Scientist: The target is an HTH crp-type domain-containing protein from Hyphomicrobiales.

Target sequence: MSKDAVGGVAPLPVSGTMHTIPARRLIQHPKEWSEFVPIVCSGWAMSSIALPDGRRQVISFLLPGDIVSIGSLLAPLSGHTVEAITEVTYRKFKRQEIKELLFGRSDLLERLFTLWNEAKARADQLALDLGRRRADERIARLILRLSEKVAKRSLVRTQTFDFPLRQRHIADATGLTPVHVSKILGELQRAGMIEINGRSLTILNGSELQRVADWR

Starting binder: SREEEKRNLENEAENLLDEMREMLDDFDDDDDDYFDDDDFEEFFDIAEEALEVMLELFSKFGLSDELAEFFFKFLRLLDRAERIYRRRRR

Predicted starting complex, target first:
Amino acid sequence: MSKDAVGGVAPLPVSGTMHTIPARRLIQHPKEWSEFVPIVCSGWAMSSIALPDGRRQVISFLLPGDIVSIGSLLAPLSGHTVEAITEVTYRKFKRQEIKELLFGRSDLLERLFTLWNEAKARADQLALDLGRRRADERIARLILRLSEKVAKRSLVRTQTFDFPLRQRHIADATGLTPVHVSKILGELQRAGMIEINGRSLTILNGSELQRVADWR
Amino acid sequence: SREEEKRNLENEAENLLDEMREMLDDFDDDDDDYFDDDDFEEFFDIAEEALEVMLELFSKFGLSDELAEFFFKFLRLLDRAERIYRRRRR
């Protein structure tokens, strides 16, 4: 089975250079000028914005096929930090090369607008979640979103998926403390909705998890 | 009306793109003032606004020849801005 169309962008230009970095290292520094656009090939990364005191908000988790920042396609500067969660392999492409590809392909242009609309809708949803949703709703919704995101990358959908997130990553994505995250994950597990085993998560009762998440 | 809403958004996109062009033209007019970091920040704020209008056009009306033309003009303005930025950083 093929991975040619993973992440919703057309096949990458042949000139992209391959890079591998270990967990916890930066793929992108905030406000650093770059002529390159990184695209994740393997592993998990996260995009975040930090306060001066080190508190941070995770904006998105980046999986294989994801463009590190859609905004980086347009401008050389970004306010986001991009950090590897696992070992990550990514390719760096010149921004101009990607822009030239768009001129020749209206299907790619339509795909790009679709991706931007999805990113904008996700940002709105994050604001709603942080402002109005209970902690258990936020965590359940995060799990379901990641399950769907992983399923899109996989040719085989299963109830168990790679889940290499530490409690701190979940906390920073949901605006909670790691202790609070631990408590809620324990509650979801004790209720028989999920099981976390090492670096994998199994959704044992999807309908109940969806109910907790106020899903849809 | 739906056609009036589309035209209003198209006019807004064109006005923002013209503003972007005018800012870059001011830099290229051999002025003694350089296009500084604050000017770039302002330019990209306007660019972000233009993109939001184009996304609204896409969301409500889909991809059209007009929207594609706005976007390619937008990309050419960004290319020009990046070249100016790189010259300064040299």
């Amino acid at each position: 089975m093929s991975k040619d169309a993973v992440g919703g962008v057309a096949p990458l230009p042949v000139s992209g250079t391959m890079h591998t970095i270990p967990a916890r290292r930066l793929i992108q520094h905030p406000k650093e000028w770059s002529e390159f656009v990184p695209i994740v090939c393997s592993g998990w990364a996260m995009s975040s914005i930090a306060l001066p005191d080190g508190r941070r908000q995770v904006i998105s988790f980046l999986l294989p096929g994801d463009i590190v920042s859609i905004g980086s396609l347009l401008a050389p500067l970004s306010g986001h930090t991009v950090e590897a969660i696992t070992e990550v392999t990514y390719r760096k492409f010149k921004r101009q090369e990607i822009k030239e590809l768009l001129f020749g392909r209206s299907d790619l242009l339509e795909r790009l607008f679709t991706l931007w609309n999805e990113a904008k809708a996700r940002a709105d949803q994050l604001a709603l979640d942080l402002g109005r949703r209970r902690a258990d709703e936020r965590i359940a919704r995060l799990i379901l979103r990641l399950s769907e995101k992983v399923a899109k990358r996989s040719l085989v959908r299963t109830q168990t998926f790679d889940f290499p997130l530490r409690q701190r990553h979940i906390a920073d994505a949901t605006g909670l403390t790691p202790v609070h995250v631990s408590k809620i994950l324990g509650e979801l597990q004790r209720a028989g909705m999920i099981e976390i085993n090492g670096r994998s998560l199994t959704i044992l009762n999807g309908s109940e998890l969806q109910r907790v998440a106020d899903w849809r | 009306s739906r056609e009036e809403e589309k035209r209003n958004l198209e006019n807004e996109a064109e006005n923002l793109l013209d503003e972007m062009r005018e800012m870059l033209d001011d830099f290229d007019d051999d002025d003694d003032d350089y296009f500084d970091d604050d000017d770039f920040e302002e330019f990209f704020d306007i660019a972000e606004e233009a993109l939001e209008v184009m996304l609204e056009l896409f969301s409500k009306f889909g991809l059209s020849d007009e929207l594609a033309e706005f976007f390619f003009k937008f990309l050419r303005l960004l290319d020009r801005a990046e070249r100016i930025y790189r010259r300064r950083r040299r």

Colleague: Every structure and outcome here comes from a computed prediction, not from a measurement.

Scientist: What happens with F72I, D79N and Y85F, in the binder's third helix?

Colleague: The design is inferior by the score, so the parent stays. Phe72 lies against the target's Leu102, Phe103 and Leu109, whereas the smaller isoleucine reaches only Phe103. Asn79 reduces a salt bridge with target Lys99 to a hydrogen bond, and Phe85 still touches target Trp33. Either loss could contribute.

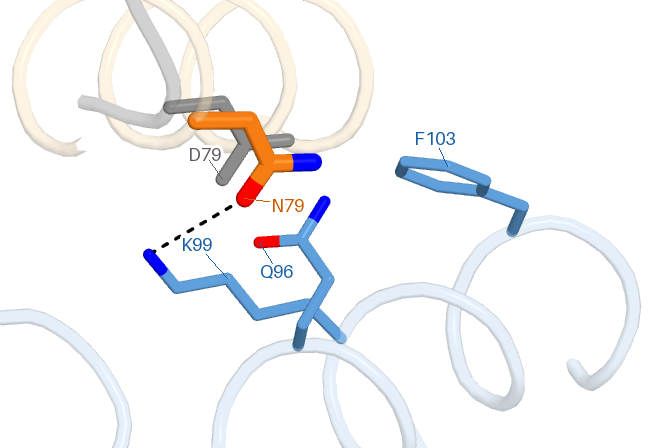
D79N is shown near Gln96, Lys99 and Phe103, with the old side chain gray, the new one orange and target residues blue. In every panel, a dashed line is a polar contact in that particular model; a bond that most other predictions lack is treated as absent in the text.

Scientist: How about L67I, F71Y and R86N, on the same helix?

Colleague: By the score, that is far inferior. Ile67 and Tyr71 keep their predecessors' partners, but Tyr71 brings a hydroxyl among the target's Leu109, Leu112, Phe113 and Trp116, where burying it may be costly. Asn86 also gives up the salt bridge to target Glu35.

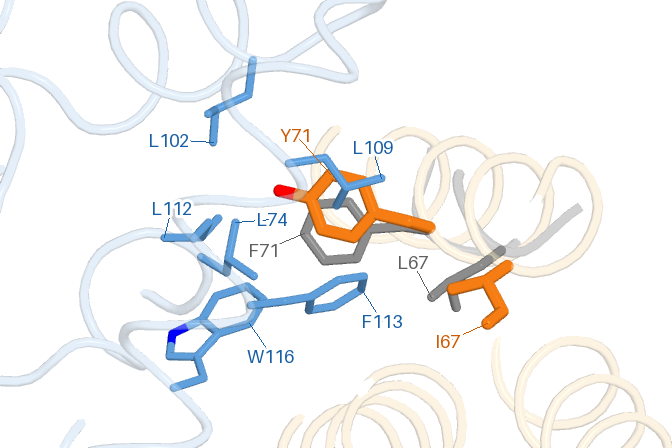
F71Y and L67I are shown with target Leu109, Leu112, Phe113 and Trp116.

Scientist: And F58L in the second helix, with E82D in the third?

Colleague: Far inferior by the score, and the binder has no reliable predicted placement. In the parent, Phe58 covers the target's Glu110, Phe113, Thr114 and Asn117, while Glu82 reaches its Arg95 and Gln96. Both replacements are smaller, but I can't say which contacts suffer.

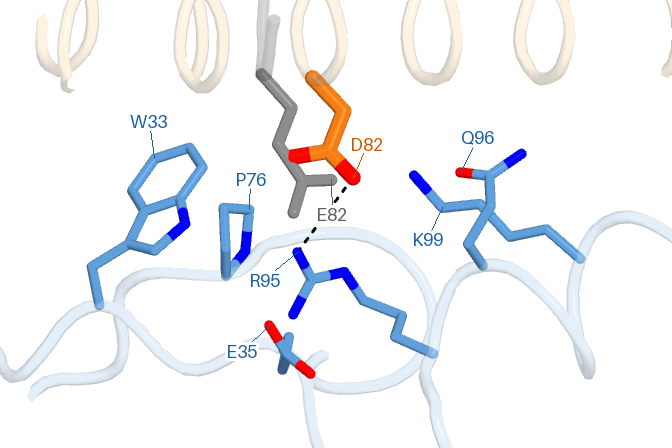
E82D is shown near target Arg95, Gln96 and Lys99.

Scientist: What about L63Y, in the loop between those helices, with A68D in the third?

Colleague: This design is far inferior by the score. Tyr63 adds the target's Leu109 and Phe113 to leucine's contact with Glu110, and Asp68 hydrogen-bonds to target Ser106. Those gains don't explain the result. Possibly a charge is unwelcome where alanine grazed the nonpolar Leu109.

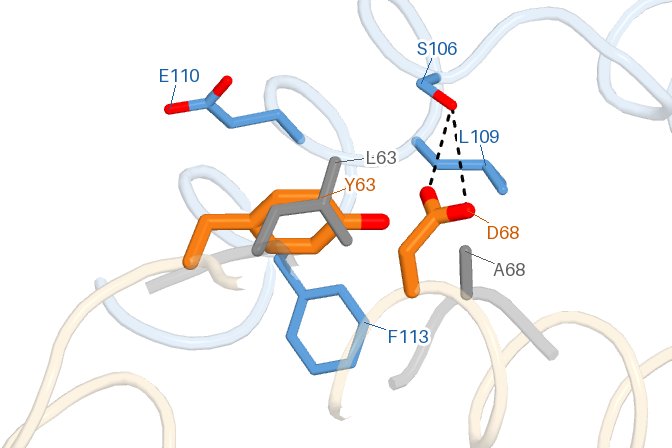
L63Y and A68D are shown with target Ser106, Leu109, Glu110 and Phe113.

Scientist: Suppose we take F58Y and S59L in the second helix, plus D79V.

Colleague: It is about level by the score, and the parent remains. Tyr58 hydrogen-bonds to target Glu110, and Leu59 rests on target Asn117, which serine only brushed. Val79 trades its polar bonds for packing, while binder Phe71 loses the target's Phe113 and Trp116. Gains and losses may cancel.

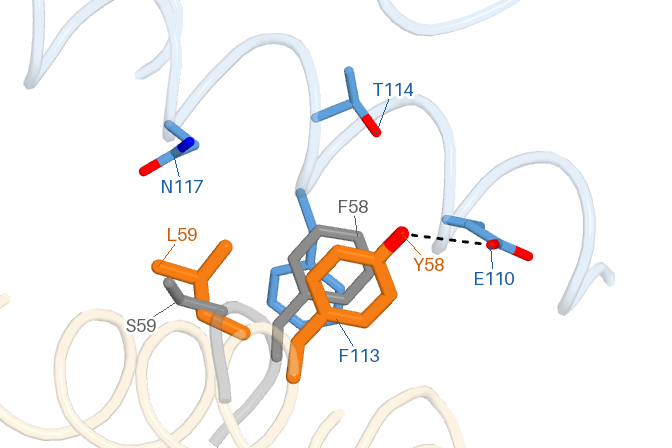
F58Y and S59L are shown with target Glu110, Phe113, Thr114 and Asn117.

Scientist: What do M54L, F58L and L78Y do?

Colleague: They give a far inferior design by the score, with no trustworthy binding position. The parent's Met54 and Phe58 both touch target Phe113, and its Leu78 touches target Leu74. Both designs with F58L lack a clear placement, suggesting that the ring matters, though other edits accompany it each time.

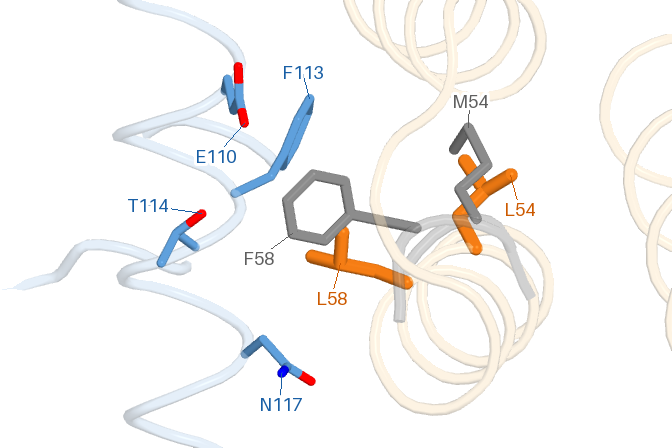
F58L and M54L are shown near target Glu110, Phe113, Thr114 and Asn117.

Scientist: And the neighbouring pair F71Y and F72V?

Colleague: By the score, the pair is far inferior. Tyr71 picks up target Leu74 but loses Leu112 and Trp116, and Val72 retains only target Phe103. I infer that this greasy patch suits large, wholly nonpolar rings.

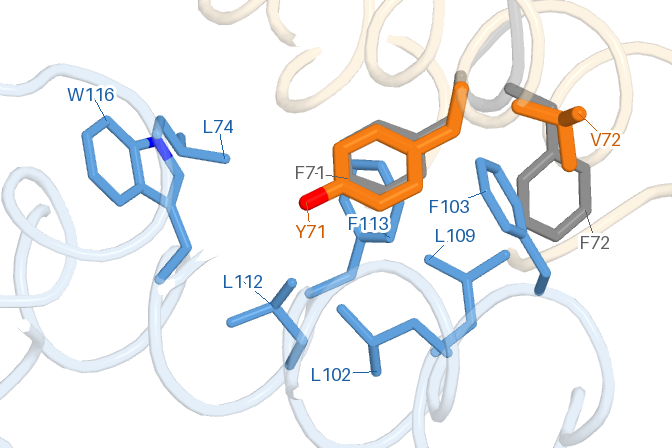
F71Y and F72V are shown with target Leu74, Leu102, Phe103, Leu109, Leu112, Phe113 and Trp116.

Scientist: How does E52M in the second helix fare with L63F?

Colleague: About even by the score, so neither is kept. Met52 lies along target Lys120, which glutamate hardly reached. Phe63 spreads over the target's Ser106, Leu109, Glu110 and Phe113, while binder Phe58 loses Glu110. The extra coverage brings no evident benefit.

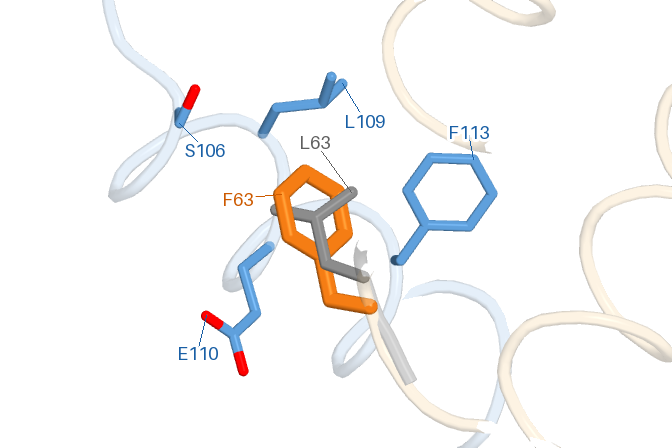
L63F is shown with target Ser106, Leu109, Glu110 and Phe113.

Scientist: What about L75Y and D79N, a helical turn apart?

Colleague: The design is essentially unchanged by the score, and the parent stands. Tyr75 keeps leucine's contact with target Lys99, leaves Phe103 and hydrogen-bonds to the backbone of Arg95. That may offset the salt bridge lost at position 79. Binder Arg86 also loses its bridge to target Glu35, so that pairing seems dispensable here.

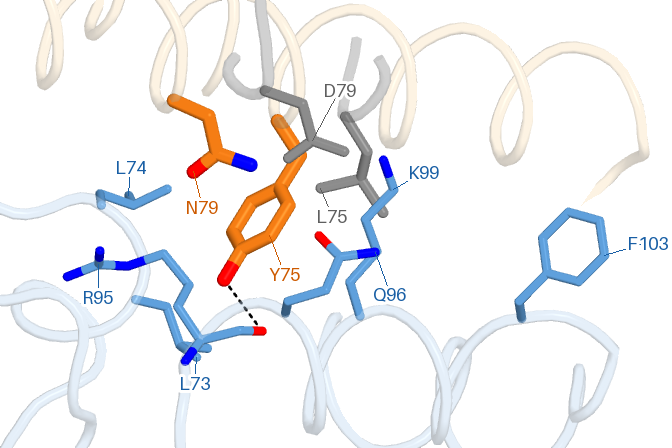
L75Y and D79N are shown with target Arg95, Gln96, Lys99 and Phe103.

Scientist: And E52D, L67Y and R86Y together?

Colleague: They are far inferior by the score. Asp52 remains at the fringe of target Lys120, Tyr67 still touches target Phe113, and Tyr86 gives up the bridge to target Glu35. These modest contact changes don't account for so large a drop.

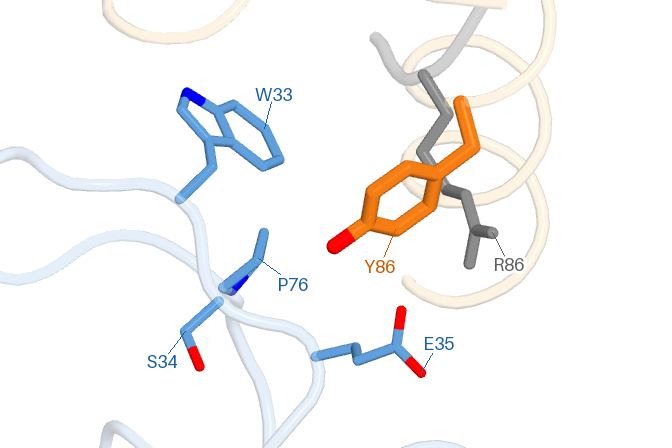
R86Y is shown near target Trp33, Ser34 and Glu35.

Scientist: What comes of S59E, D79N and E82R?

Colleague: An inferior design by the score. Glu59 only skims target Asn117, as serine does, and Asn79 scarcely reaches target Lys99. Arg82 meets the target's Trp33, Glu35 and Ser34 backbone, but puts a positive charge near Arg95, formerly a salt-bridge partner. Repulsion and the lost bridges plausibly outweigh the gains.

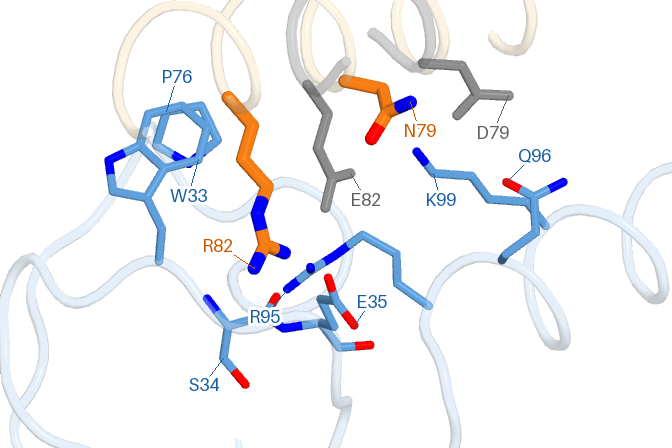
E82R and D79N are shown with target Trp33, Ser34, Glu35, Arg95, Gln96 and Lys99.

Scientist: How about L78Q and E82L, both in the third helix?

Colleague: This design is superior by the score and becomes the parent. Where Leu78 simply leans on target Leu74, glutamine hydrogen-bonds to that residue's backbone. Leu82 exchanges the bonds to the target's Arg95 and Gln96 for packing on Trp33. An amide suits available loop-side backbone and leucine suits an aromatic face, but their contributions can't be separated.

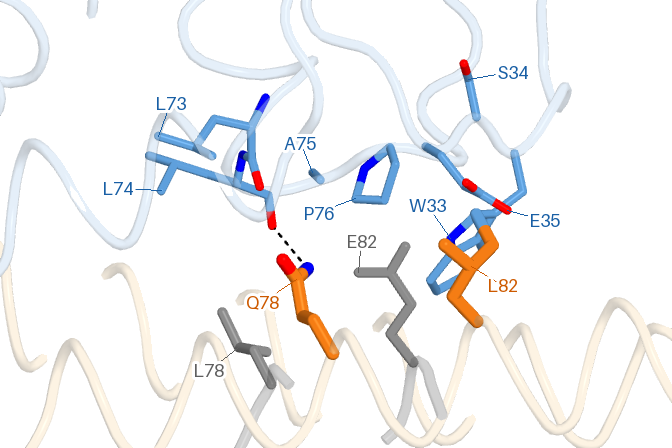
E82L and L78Q are shown with target Trp33, Leu74, Ala75 and Pro76.

Scientist: On that parent, what do F58Y, A81L and Y85H do?

Colleague: By the score they are superior, and all three carry forward. Tyr58 keeps the ring's packing and adds hydrogen bonds to the target's Glu110 and Thr114. Leu81 settles against target Trp33, which alanine only grazed, and His85 keeps Trp33 while losing Leu77. F58Y also appears in an earlier, level design, so it can't take the credit alone.

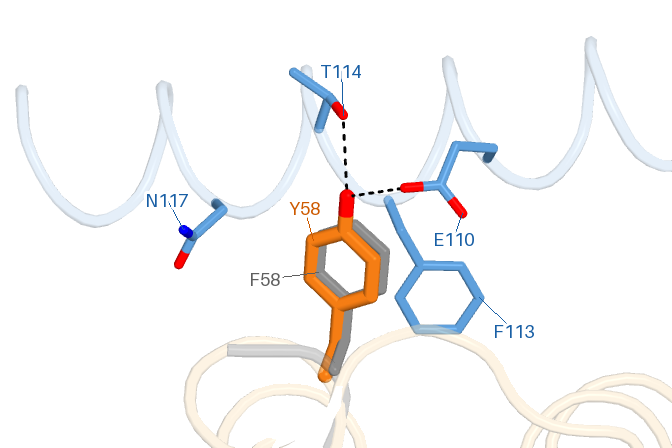
F58Y is shown with target Glu110, Phe113, Thr114 and Asn117.

Scientist: What about D33S in a binder loop, with A47F and L55I in the second helix?

Colleague: The result is far inferior by the score. Binder position 33 has no lasting target contact either way. Phe47 newly touches target Ala75, and Ile55 keeps the target's Trp116, Asn117 and Lys120. Binder Phe40, Phe72 and Leu82 each lose a partner, hinting at a shifted fit, but the cause is unclear.

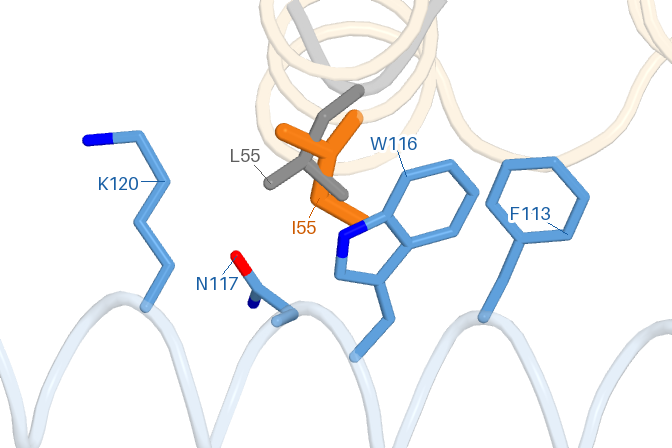
L55I is shown with target Phe113, Trp116, Asn117 and Lys120.

Scientist: And E52M with L63F on the present parent?

Colleague: Here the pair is inferior by the score. Met52 again reaches target Lys120, but Phe63 only matches what leucine now touches, the target's Leu109, Glu110 and Phe113. Binder Tyr58 loses its hydrogen bond to Glu110, perhaps crowded by the new ring. A neutral pair can become costly when its neighbours change.

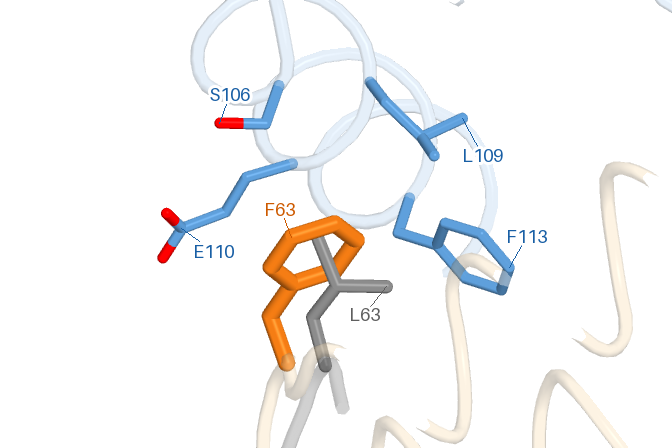
L63F is shown with target Ser106, Leu109, Glu110 and Phe113.

Scientist: What happens with L55I and Q78L?

Colleague: It is far inferior by the score, so the parent holds. Ile55 loses target Lys120. Leu78 cannot make glutamine's hydrogen bond to the target's Leu74 backbone, and it lets go of Ala75 and Pro76. Both designs with L55I fall sharply, perhaps because isoleucine's branching near the backbone suits this helix poorly, though the edit never appears alone.

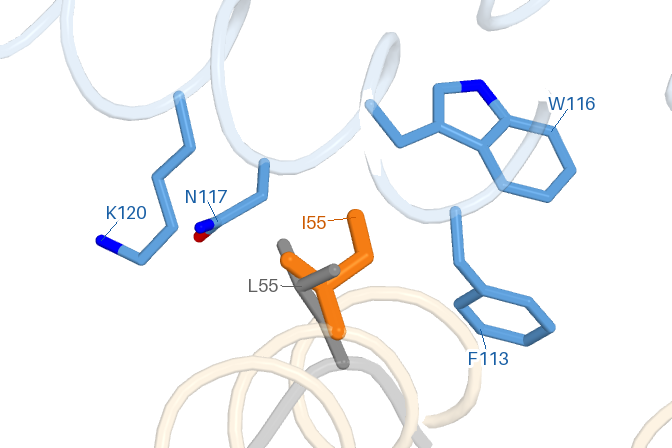
L55I is shown near target Phe113, Trp116, Asn117 and Lys120.

Scientist: Which design is best overall?

Colleague: The one carrying F58Y, L78Q, A81L, E82L and Y85H. It is superior to the start by the score, and its interface is predicted with confidence.

Its sequence is: SREEEKRNLENEAENLLDEMREMLDDFDDDDDDYFDDDDFEEFFDIAEEALEVMLELYSKFGLSDELAEFFFKFLRLQDRLLRIHRRRRR

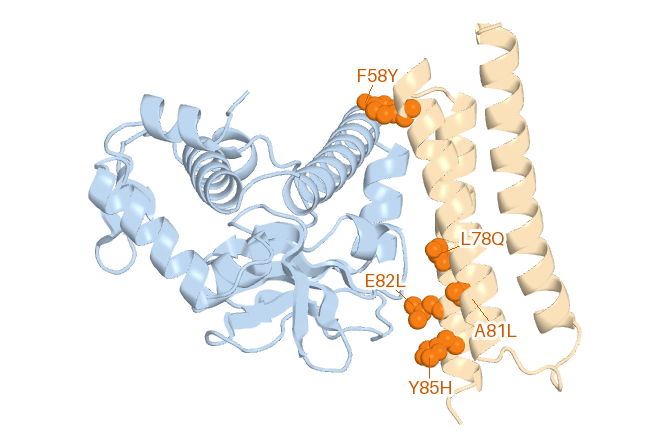
The whole final complex shows the target in pale blue, the binder in pale orange and the side chains that differ from the start as orange spheres.

Scientist: So what does this target want from a binder?

Colleague: The predictions favor a nonpolar core, with binder Phe71 and Phe72 on the target patch spanning Leu102 to Trp116, flanked by leucines at binder positions 51, 55, 63 and 67. Position 58 appears to need a ring, with tyrosine able to bond to target Glu110 and Thr114.

Around target Trp33, they favor binder Leu81, Leu82 and His85, alongside Phe40 and Phe44. Binder Gln78 supplies a hydrogen bond to the target's Leu74 backbone. Binder Asp79 and Arg86 pair with target Lys99 and Glu35, though some designs lose these bridges and stay level.

The predictions argue against smaller side chains at binder positions 58 and 72, a hydroxyl at 71, isoleucine at 55, a bulky ring at 63 beside Tyr58, and positive charge near target Arg95. Since the edits all come in groups, each of these preferences is an inference.